# A nanobody against a Stentor coeruleus glutaredoxin domain-containing protein

The target was a glutaredoxin domain-containing protein from Stentor coeruleus.

Target sequence: MGCSCSGERGCEEPKDLTEPLFTEIVNSQIEEHEILLYTLAECEKCKKAKNILKQSGVEFEYFDLDKLQDDKKILYTLQKMTNYRKAPYFFYKGTYKGGLHDLEGLIQHGFIK

Starting nanobody, numbered sequentially along the chain: QVQLQESGGGLVQAGGSLRLSCAASGNTFSNYAMGWYRQAPGKEREFVAGIAKTTILLADSVKGRFTISRDNAKNTVYLQMNSLKPEDTAVYYCAAADRNTFEEYWGQGTQVTVSS

Predicted structure:
Amino acid sequence: MGCSCSGERGCEEPKDLTEPLFTEIVNSQIEEHEILLYTLAECEKCKKAKNILKQSGVEFEYFDLDKLQDDKKILYTLQKMTNYRKAPYFFYKGTYKGGLHDLEGLIQHGFIK
Amino acid sequence: QVQLQESGGGLVQAGGSLRLSCAASGNTFSNYAMGWYRQAPGKEREFVAGIAKTTILLADSVKGRFTISRDNAKNTVYLQMNSLKPEDTAVYYCAAADRNTFEEYWGQGTQVTVSS
Repeated sequence: MGCSCSGERGCEEPKDLTEPLFTEIVNSQIEEHEILLYTLAECEKCKKAKNILKQSGVEFEYFDLDKLQDDKKILYTLQKMTNYRKAPYFFYKGTYKGGLHDLEGLIQHGFIK
Repeated sequence: QVQLQESGGGLVQAGGSLRLSCAASGNTFSNYAMGWYRQAPGKEREFVAGIAKTTILLADSVKGRFTISRDNAKNTVYLQMNSLKPEDTAVYYCAAADRNTFEEYWGQGTQVTVSS
């Protein structure tokens, strides 16, 4: 939790927190939702990403990981899947697209309406 | 909340087959990713197979021998175990994880014993 939004030191190599069932859940969510965010509710970049999508009026889904019981396992799953340690995790049409900056770019250029 | 009840375990000779069932009760079954784990005496519980909505994952040690499926109308997940080996001897646990909250639920386990 504490290392996901900032990306600074303090994100050590995770112990084996892998739960294969969580990987299958994330894969199914990515397939089910055209626009999907994994976020931390207290993360400023995550708040901005949600607001951008809400203001655009597009249909999207998000999961606030820091409000879930097993957030460390889920964050580890996302880090392994994306090779990235910072929230938000932005998925579009079944693929990882990055974070806030990448979402801003897609919205600005009209790829998401 | 979901409650899980395994069945179908037992004693089988090597090379044989068993089908485990896990019946789920409670809330909507389709909200859960379902899976099977196993624990042999003196070992850590290990993942065997999982099925979310349409995606399936099998542990390398069981690929080609085990299959997993679900029947949402019956609120049941199945583990078909073929070509069983003594190394498959373990207590097999059904697990469910809510796809929205990631809360985990576990059954009590069913013993599978594979004799040589």

All structures and binding outcomes here were predicted by computation, and none was measured.

## The binder loops along the target helix

The first step combined L57V, R99K and F102L in the binder, and predicted binding was much weaker. In CDR2, L57 had rested against the target's P20 and E24. In CDR3, R99 had lain on target I25, hydrogen-bonded to S28, made a backbone hydrogen bond with Q29 and formed a salt bridge with E32. The binder's F102 had sat among the target's hydrophobic F22, I25, V26, L68 and I74. Lysine keeps arginine's charge but offers fewer hydrogen-bond donors, and leucine lacks phenylalanine's broad ring. Either could have mattered, but the variant had no reliable pose to inspect, and the starting design remained the running best.

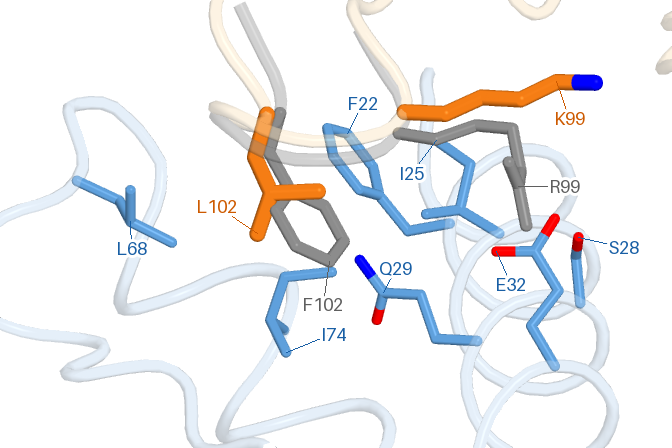
F102L and R99K near target F22, I25, S28, E32 and I74, with old side chains gray, new ones orange and target residues blue. In every panel, a dashed line is a polar contact in that particular model; only those that persist from model to model count as bonds in the text.

R99L, F102G and E104L, all in CDR3, came next and were disfavored by the calculation. The binder's E104 had touched target F22 and paired with K73, while lying near the like charges of E19 and D70. Leucine removed that charge, but the accompanying replacements took away the charged tip of R99 and the whole side chain of F102. The model could not place this variant with confidence, and it was dropped.

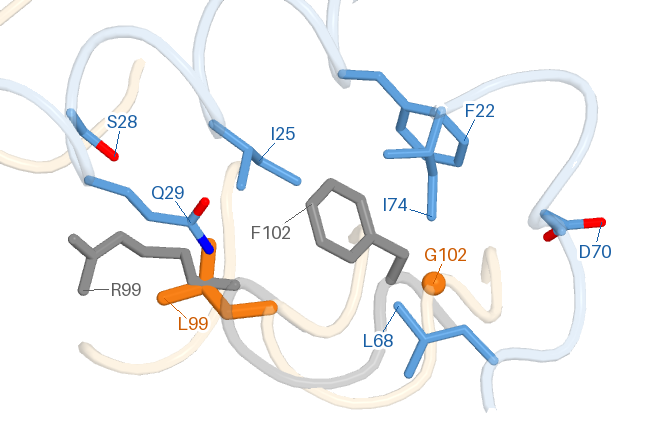
F102G and R99L laid onto the earlier pose, near target F22, I25, S28, Q29 and I74.

With G35S in CDR1 and D98G in CDR3, predicted binding was weaker than for the running best. The original residues had only grazed target L21 and I25, respectively, and no dependable pose emerged, so contacts did not explain the loss. Adding or removing a glycine changes backbone freedom, which may have disturbed the binder's loops.

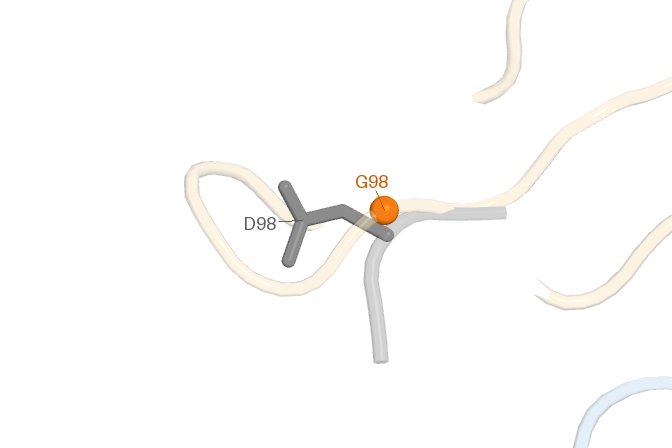
D98G laid onto the earlier pose, with no target residue close enough to be drawn.

The calculation favored the next pair, T55S in CDR2 and N100R in CDR3. Serine kept a hydroxyl group and, with it, the hydrogen bond to target E24. Where N100 had only brushed target Q29, F63 and L68, the longer arginine lay against F63, although the binder's F102 lost contact with L68. Arginine's flat end suits an aromatic neighbor, which may explain the gain, but neither replacement was tested alone. Both were carried forward in the new running best.

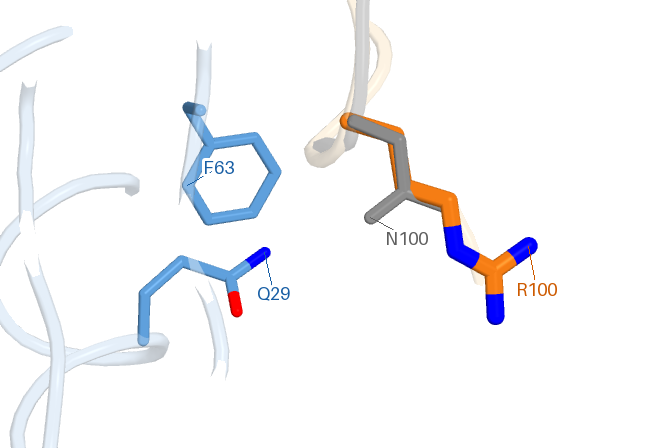
N100R beside target Q29 and F63.

L57V together with A97P made predicted binding much weaker. The binder's L57 had leaned on target E24, and A97, in CDR3, on L21. Valine has a shorter reach than leucine, and proline restricts the backbone and removes its amide hydrogen. A distorted CDR3 was therefore plausible, though no trustworthy pose was available to show it. Neither replacement was kept.

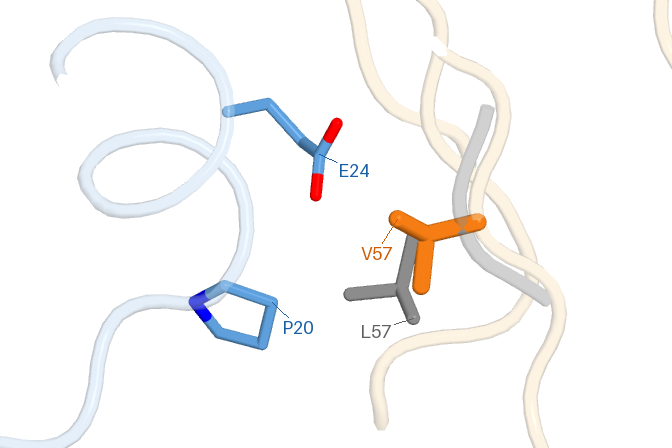
L57V laid onto the earlier pose, beside target P20 and E24.

## CDR2 and the hydrophobic patch

The following step introduced K53Y, L57N and F102N, which the calculation strongly disfavored. In the running best, K53 only skimmed target S28 and E32, L57 touched E24, and F102 nestled against F22, I25, V26 and I74. Tyrosine removed a positive charge near an acidic residue, and asparagine at 102 offered a small polar group to a greasy patch. The latter looked the worse chemical mismatch, but the pose was too uncertain to assign blame, and the running best stood.

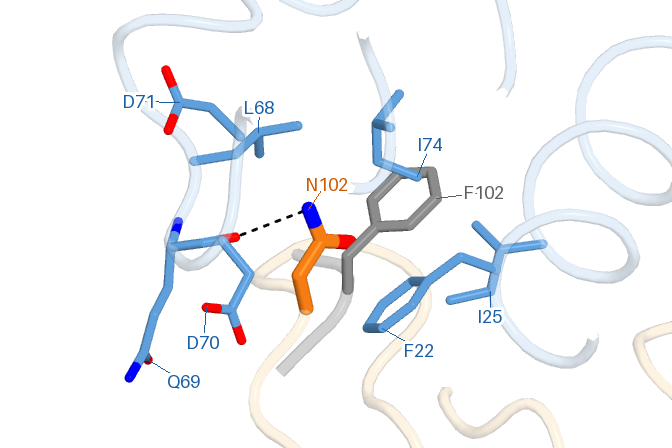
F102N with target residues including F22, I25, L68, D70 and I74.

Placing tryptophan at two CDR3 positions, R100W and F102W, weakened predicted binding. W100 still lay on target F63, while W102 kept the phenylalanine's partners and added L68. The binder's framework residue Y37 also exchanged its hydrogen bond to target E19 for one to the backbone of L17, and settled against L17 and T18. These extra contacts did not account for the outcome. The lost charge at 100 or an awkward fit of the larger rings may have outweighed them, and the pair was set aside.

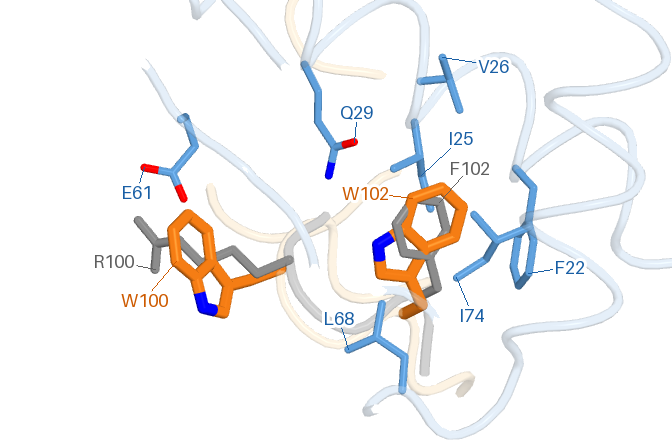
F102W and R100W near target F22, I25, V26, E61, L68 and I74.

Predicted binding grew stronger with I56T and L57D in CDR2. Position 56 scarcely met target E24 before or after. D57 stayed against E24, as leucine had, but now put two negative charges close together, which would ordinarily be unfavorable. The local contacts thus did not explain the gain. Farther away, the binder's F102 regained target L68, perhaps through a small shift in the pose. This variant became the running best.

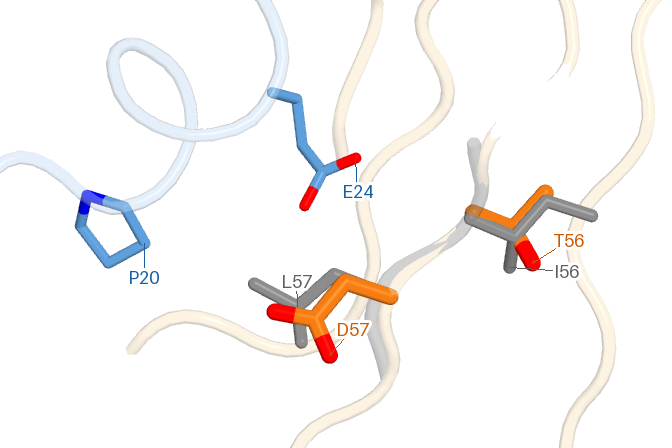
L57D and I56T beside target P20 and E24.

A33P, S55D and T101I, one in each CDR, were heavily disfavored by the calculation. The binder's A33 had fitted against target L21 and I25, S55 had hydrogen-bonded to E24, and T101 had just reached L68. Proline could have bent CDR1, and aspartate replaced a hydrogen-bond donor with another negative charge facing E24. With no convincing pose, these remained inferences, and all three replacements were discarded.

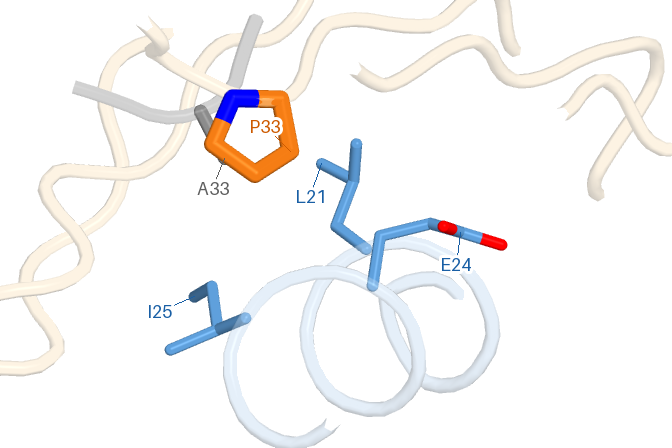
A33P beside target L21, E24 and I25.

After T56S and F102V, predicted binding was far weaker. The binder's S56 gained a backbone hydrogen bond with target E24. V102, however, kept only F22 of its former partners, leaving I25, V26, L68 and I74 for the charged D70 and K73. The binder's R99 also lost its hydrogen bonds to target S28 and Q29, and Y37 moved from E19 toward L17 and L21. Valine was probably too small to hold CDR3 in the hydrophobic patch. The running best was unchanged.

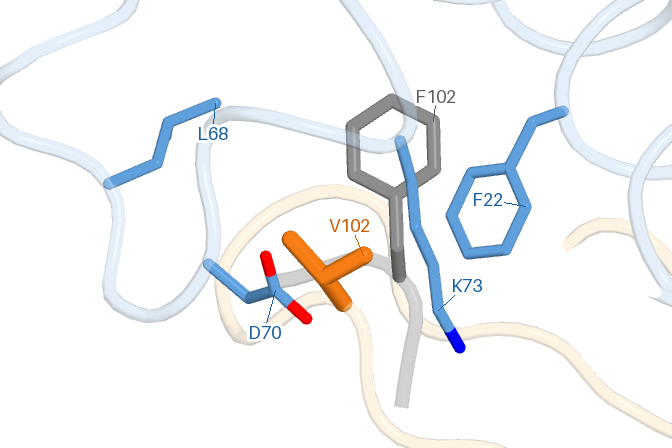
F102V near target F22, L68, D70 and K73, with the old binder laid onto the new pose.

## CDR3 and the target strands

Three CDR3 replacements, D98Q, F102L and E103Y, were tried together, and the calculation disfavored them by a wide margin. D98 and E103 had made only glancing contact with target I25 and Q69, whereas F102 had filled the hydrophobic patch. No reliable pose was found, and the variant was not kept. F102L had now appeared in two unfavorable combinations, suggesting, without isolating the effect, that hydrophobicity alone could not substitute for the ring.

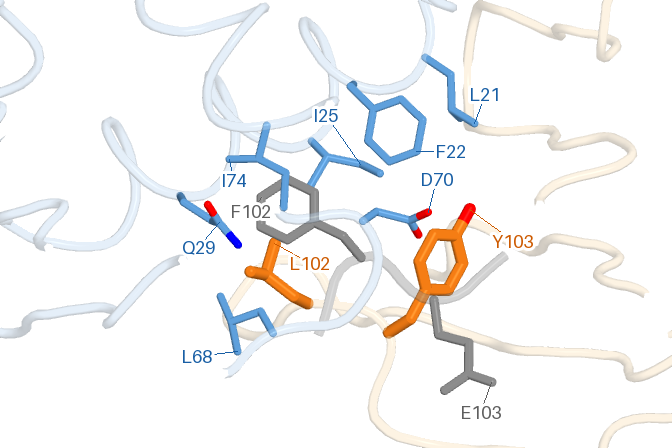
F102L and E103Y with target residues including F22, I25, L68, D70 and I74.

A96K with R100L also left predicted binding much weaker. Position 96, at the base of CDR3, hardly touched target L21 as either residue. In the running best, R100 by now formed a salt bridge with target E61 as well as lying on F63, and leucine preserved only the F63 contact. The binder's F102 also slipped off target V26 and Y37 lost its bond to E19, while A97 gained contact with F22 and E104 with K73. The missing salt bridge may have contributed, as may the bulk of K96. Neither replacement went forward.

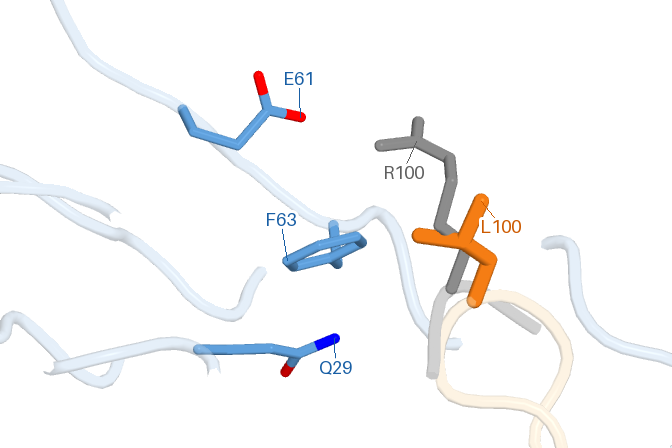
R100L beside target Q29, E61 and F63.

The calculation disfavored L58Y combined with R100Q. Position 58, in CDR2, had no consistent target contact in either form. Q100 still rested on target F63, but a neutral amide could not form the salt bridge with E61. Tryptophan, leucine and glutamine had all retained F63 in disfavored variants, which suggested that arginine's charge was useful here. The running best kept R100.

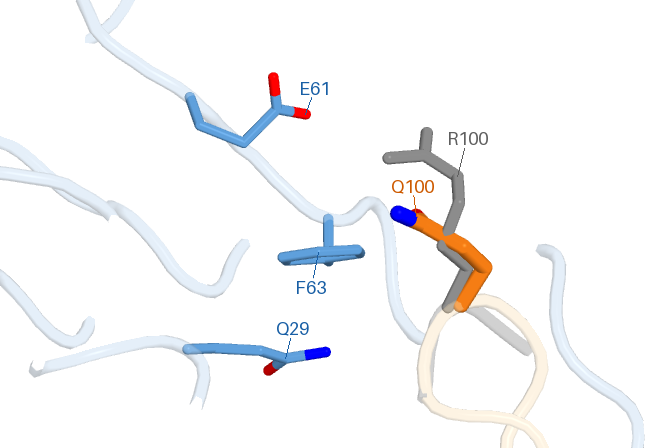
R100Q beside target Q29, E61 and F63.

## The acidic edges and the center of CDR3

T54R, T56I and E104T together gave stronger predicted binding. In CDR2, T54 had been only marginally in touch with target E31, and arginine reached it to form a salt bridge. T56I restored the original isoleucine, still at the fringe of target E24. In CDR3, T104 gave up glutamate's close contact with target E19 and F22, but also removed a negative charge from beside E19 and D70. The binder's F102 meanwhile traded target L68 for Y38. Better charge matching at both sites was a reasonable explanation, though their shares could not be separated. All three replacements entered the running best.

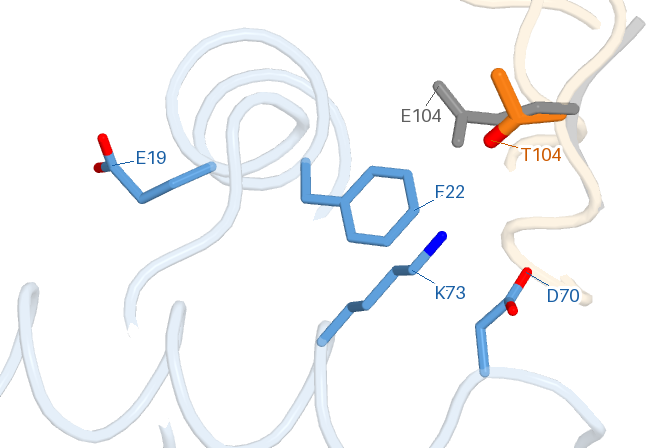
E104T near target E19, F22, D70 and K73.

F102Y and T104G were then strongly disfavored by the calculation. Y102 hydrogen-bonded to target Q29 and Y38, kept F22, I25 and I74, and exchanged V26 for L68. Position 104 went from grazing target F22 to grazing P20, and the binder's Y37 gained contact with P20. The new hydrogen bonds may not have repaid the cost of burying a hydroxyl group, or glycine may have loosened the loop. The pair was not retained.

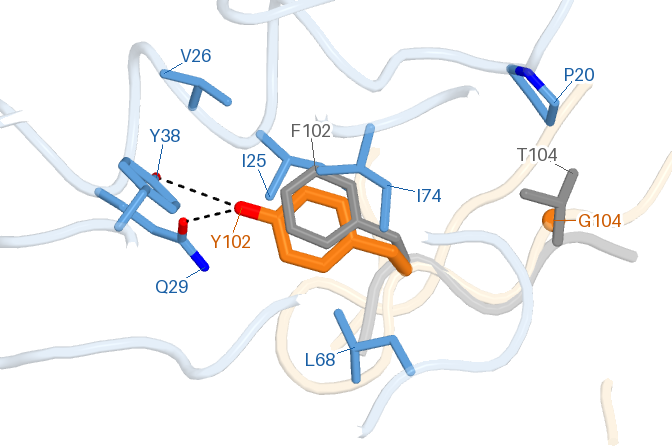
F102Y and T104G near target P20, I25, V26, Q29, Y38 and I74.

With R99L and T101R, predicted binding became far weaker. L99 kept the contact with target I25 and the backbone hydrogen bond with Q29, but lost the hydrogen bond to S28 and the salt bridge to E32. T101 had sat against target L68, whereas R101 only brushed L68 and Q69. The binder's F102 shifted from target Y38 back to L68. An arginine two positions along apparently could not make up for the polar contacts of R99, and the running best stayed in place.

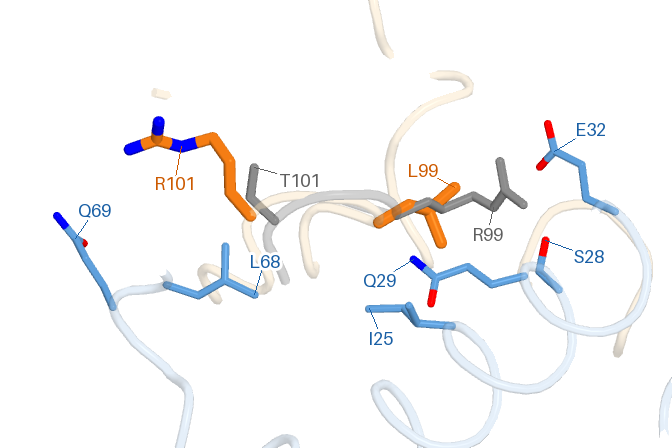
R99L and T101R near target I25, S28, Q29, E32, L68 and Q69.

## What the target wants from a binder

The best design overall came from the T54R, T56I and E104T step. It differed from the start by T54R, T55S, L57D, N100R and E104T, and its predicted binding was much stronger, with a confidently modelled interface.

Final nanobody: QVQLQESGGGLVQAGGSLRLSCAASGNTFSNYAMGWYRQAPGKEREFVAGIAKRSIDLADSVKGRFTISRDNAKNTVYLQMNSLKPEDTAVYYCAAADRRTFETYWGQGTQVTVSS

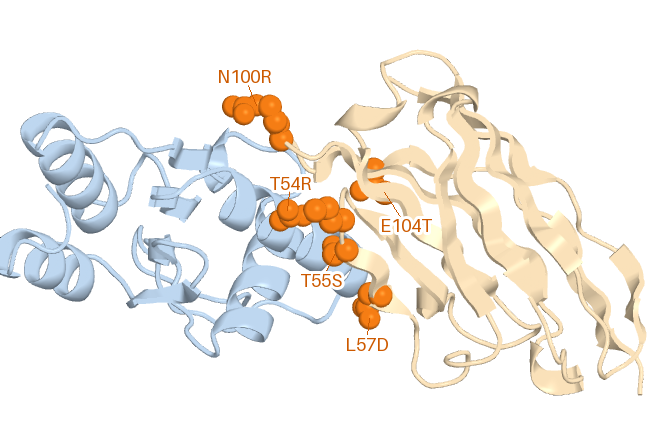
The whole final complex, with the target pale blue, the binder pale orange and side chains that differ from the start as orange spheres.

The predictions favored phenylalanine at binder position 102, seated among target F22, I25, V26, Y38 and I74. Every variant with a smaller, larger or more polar residue there fared worse, although each carried other replacements too.

Around that center, they favored positive side chains facing the target's acids: R99 and K53 toward E32, R54 toward E31, and R100 toward E61. Arginine also let position 99 engage target I25 and S28, and position 100 lie on F63. The best design had a small hydroxyl-bearing residue at 55 for target E24 and a neutral threonine at 104, clear of any charge conflict with E19 and D70. D57 was accepted beside target E24 for reasons the contacts did not reveal.

The remaining support came from the binder's small A33 and A97 against target L21, A52 against E24, T101 against L68, and the framework aromatics Y37, F47 and W106 against L17 and P20. On these predictions, the changes to avoid were proline at 33 or 97, glycine in CDR3, loss of arginine at 99 or 100, and any of the tested departures from F102.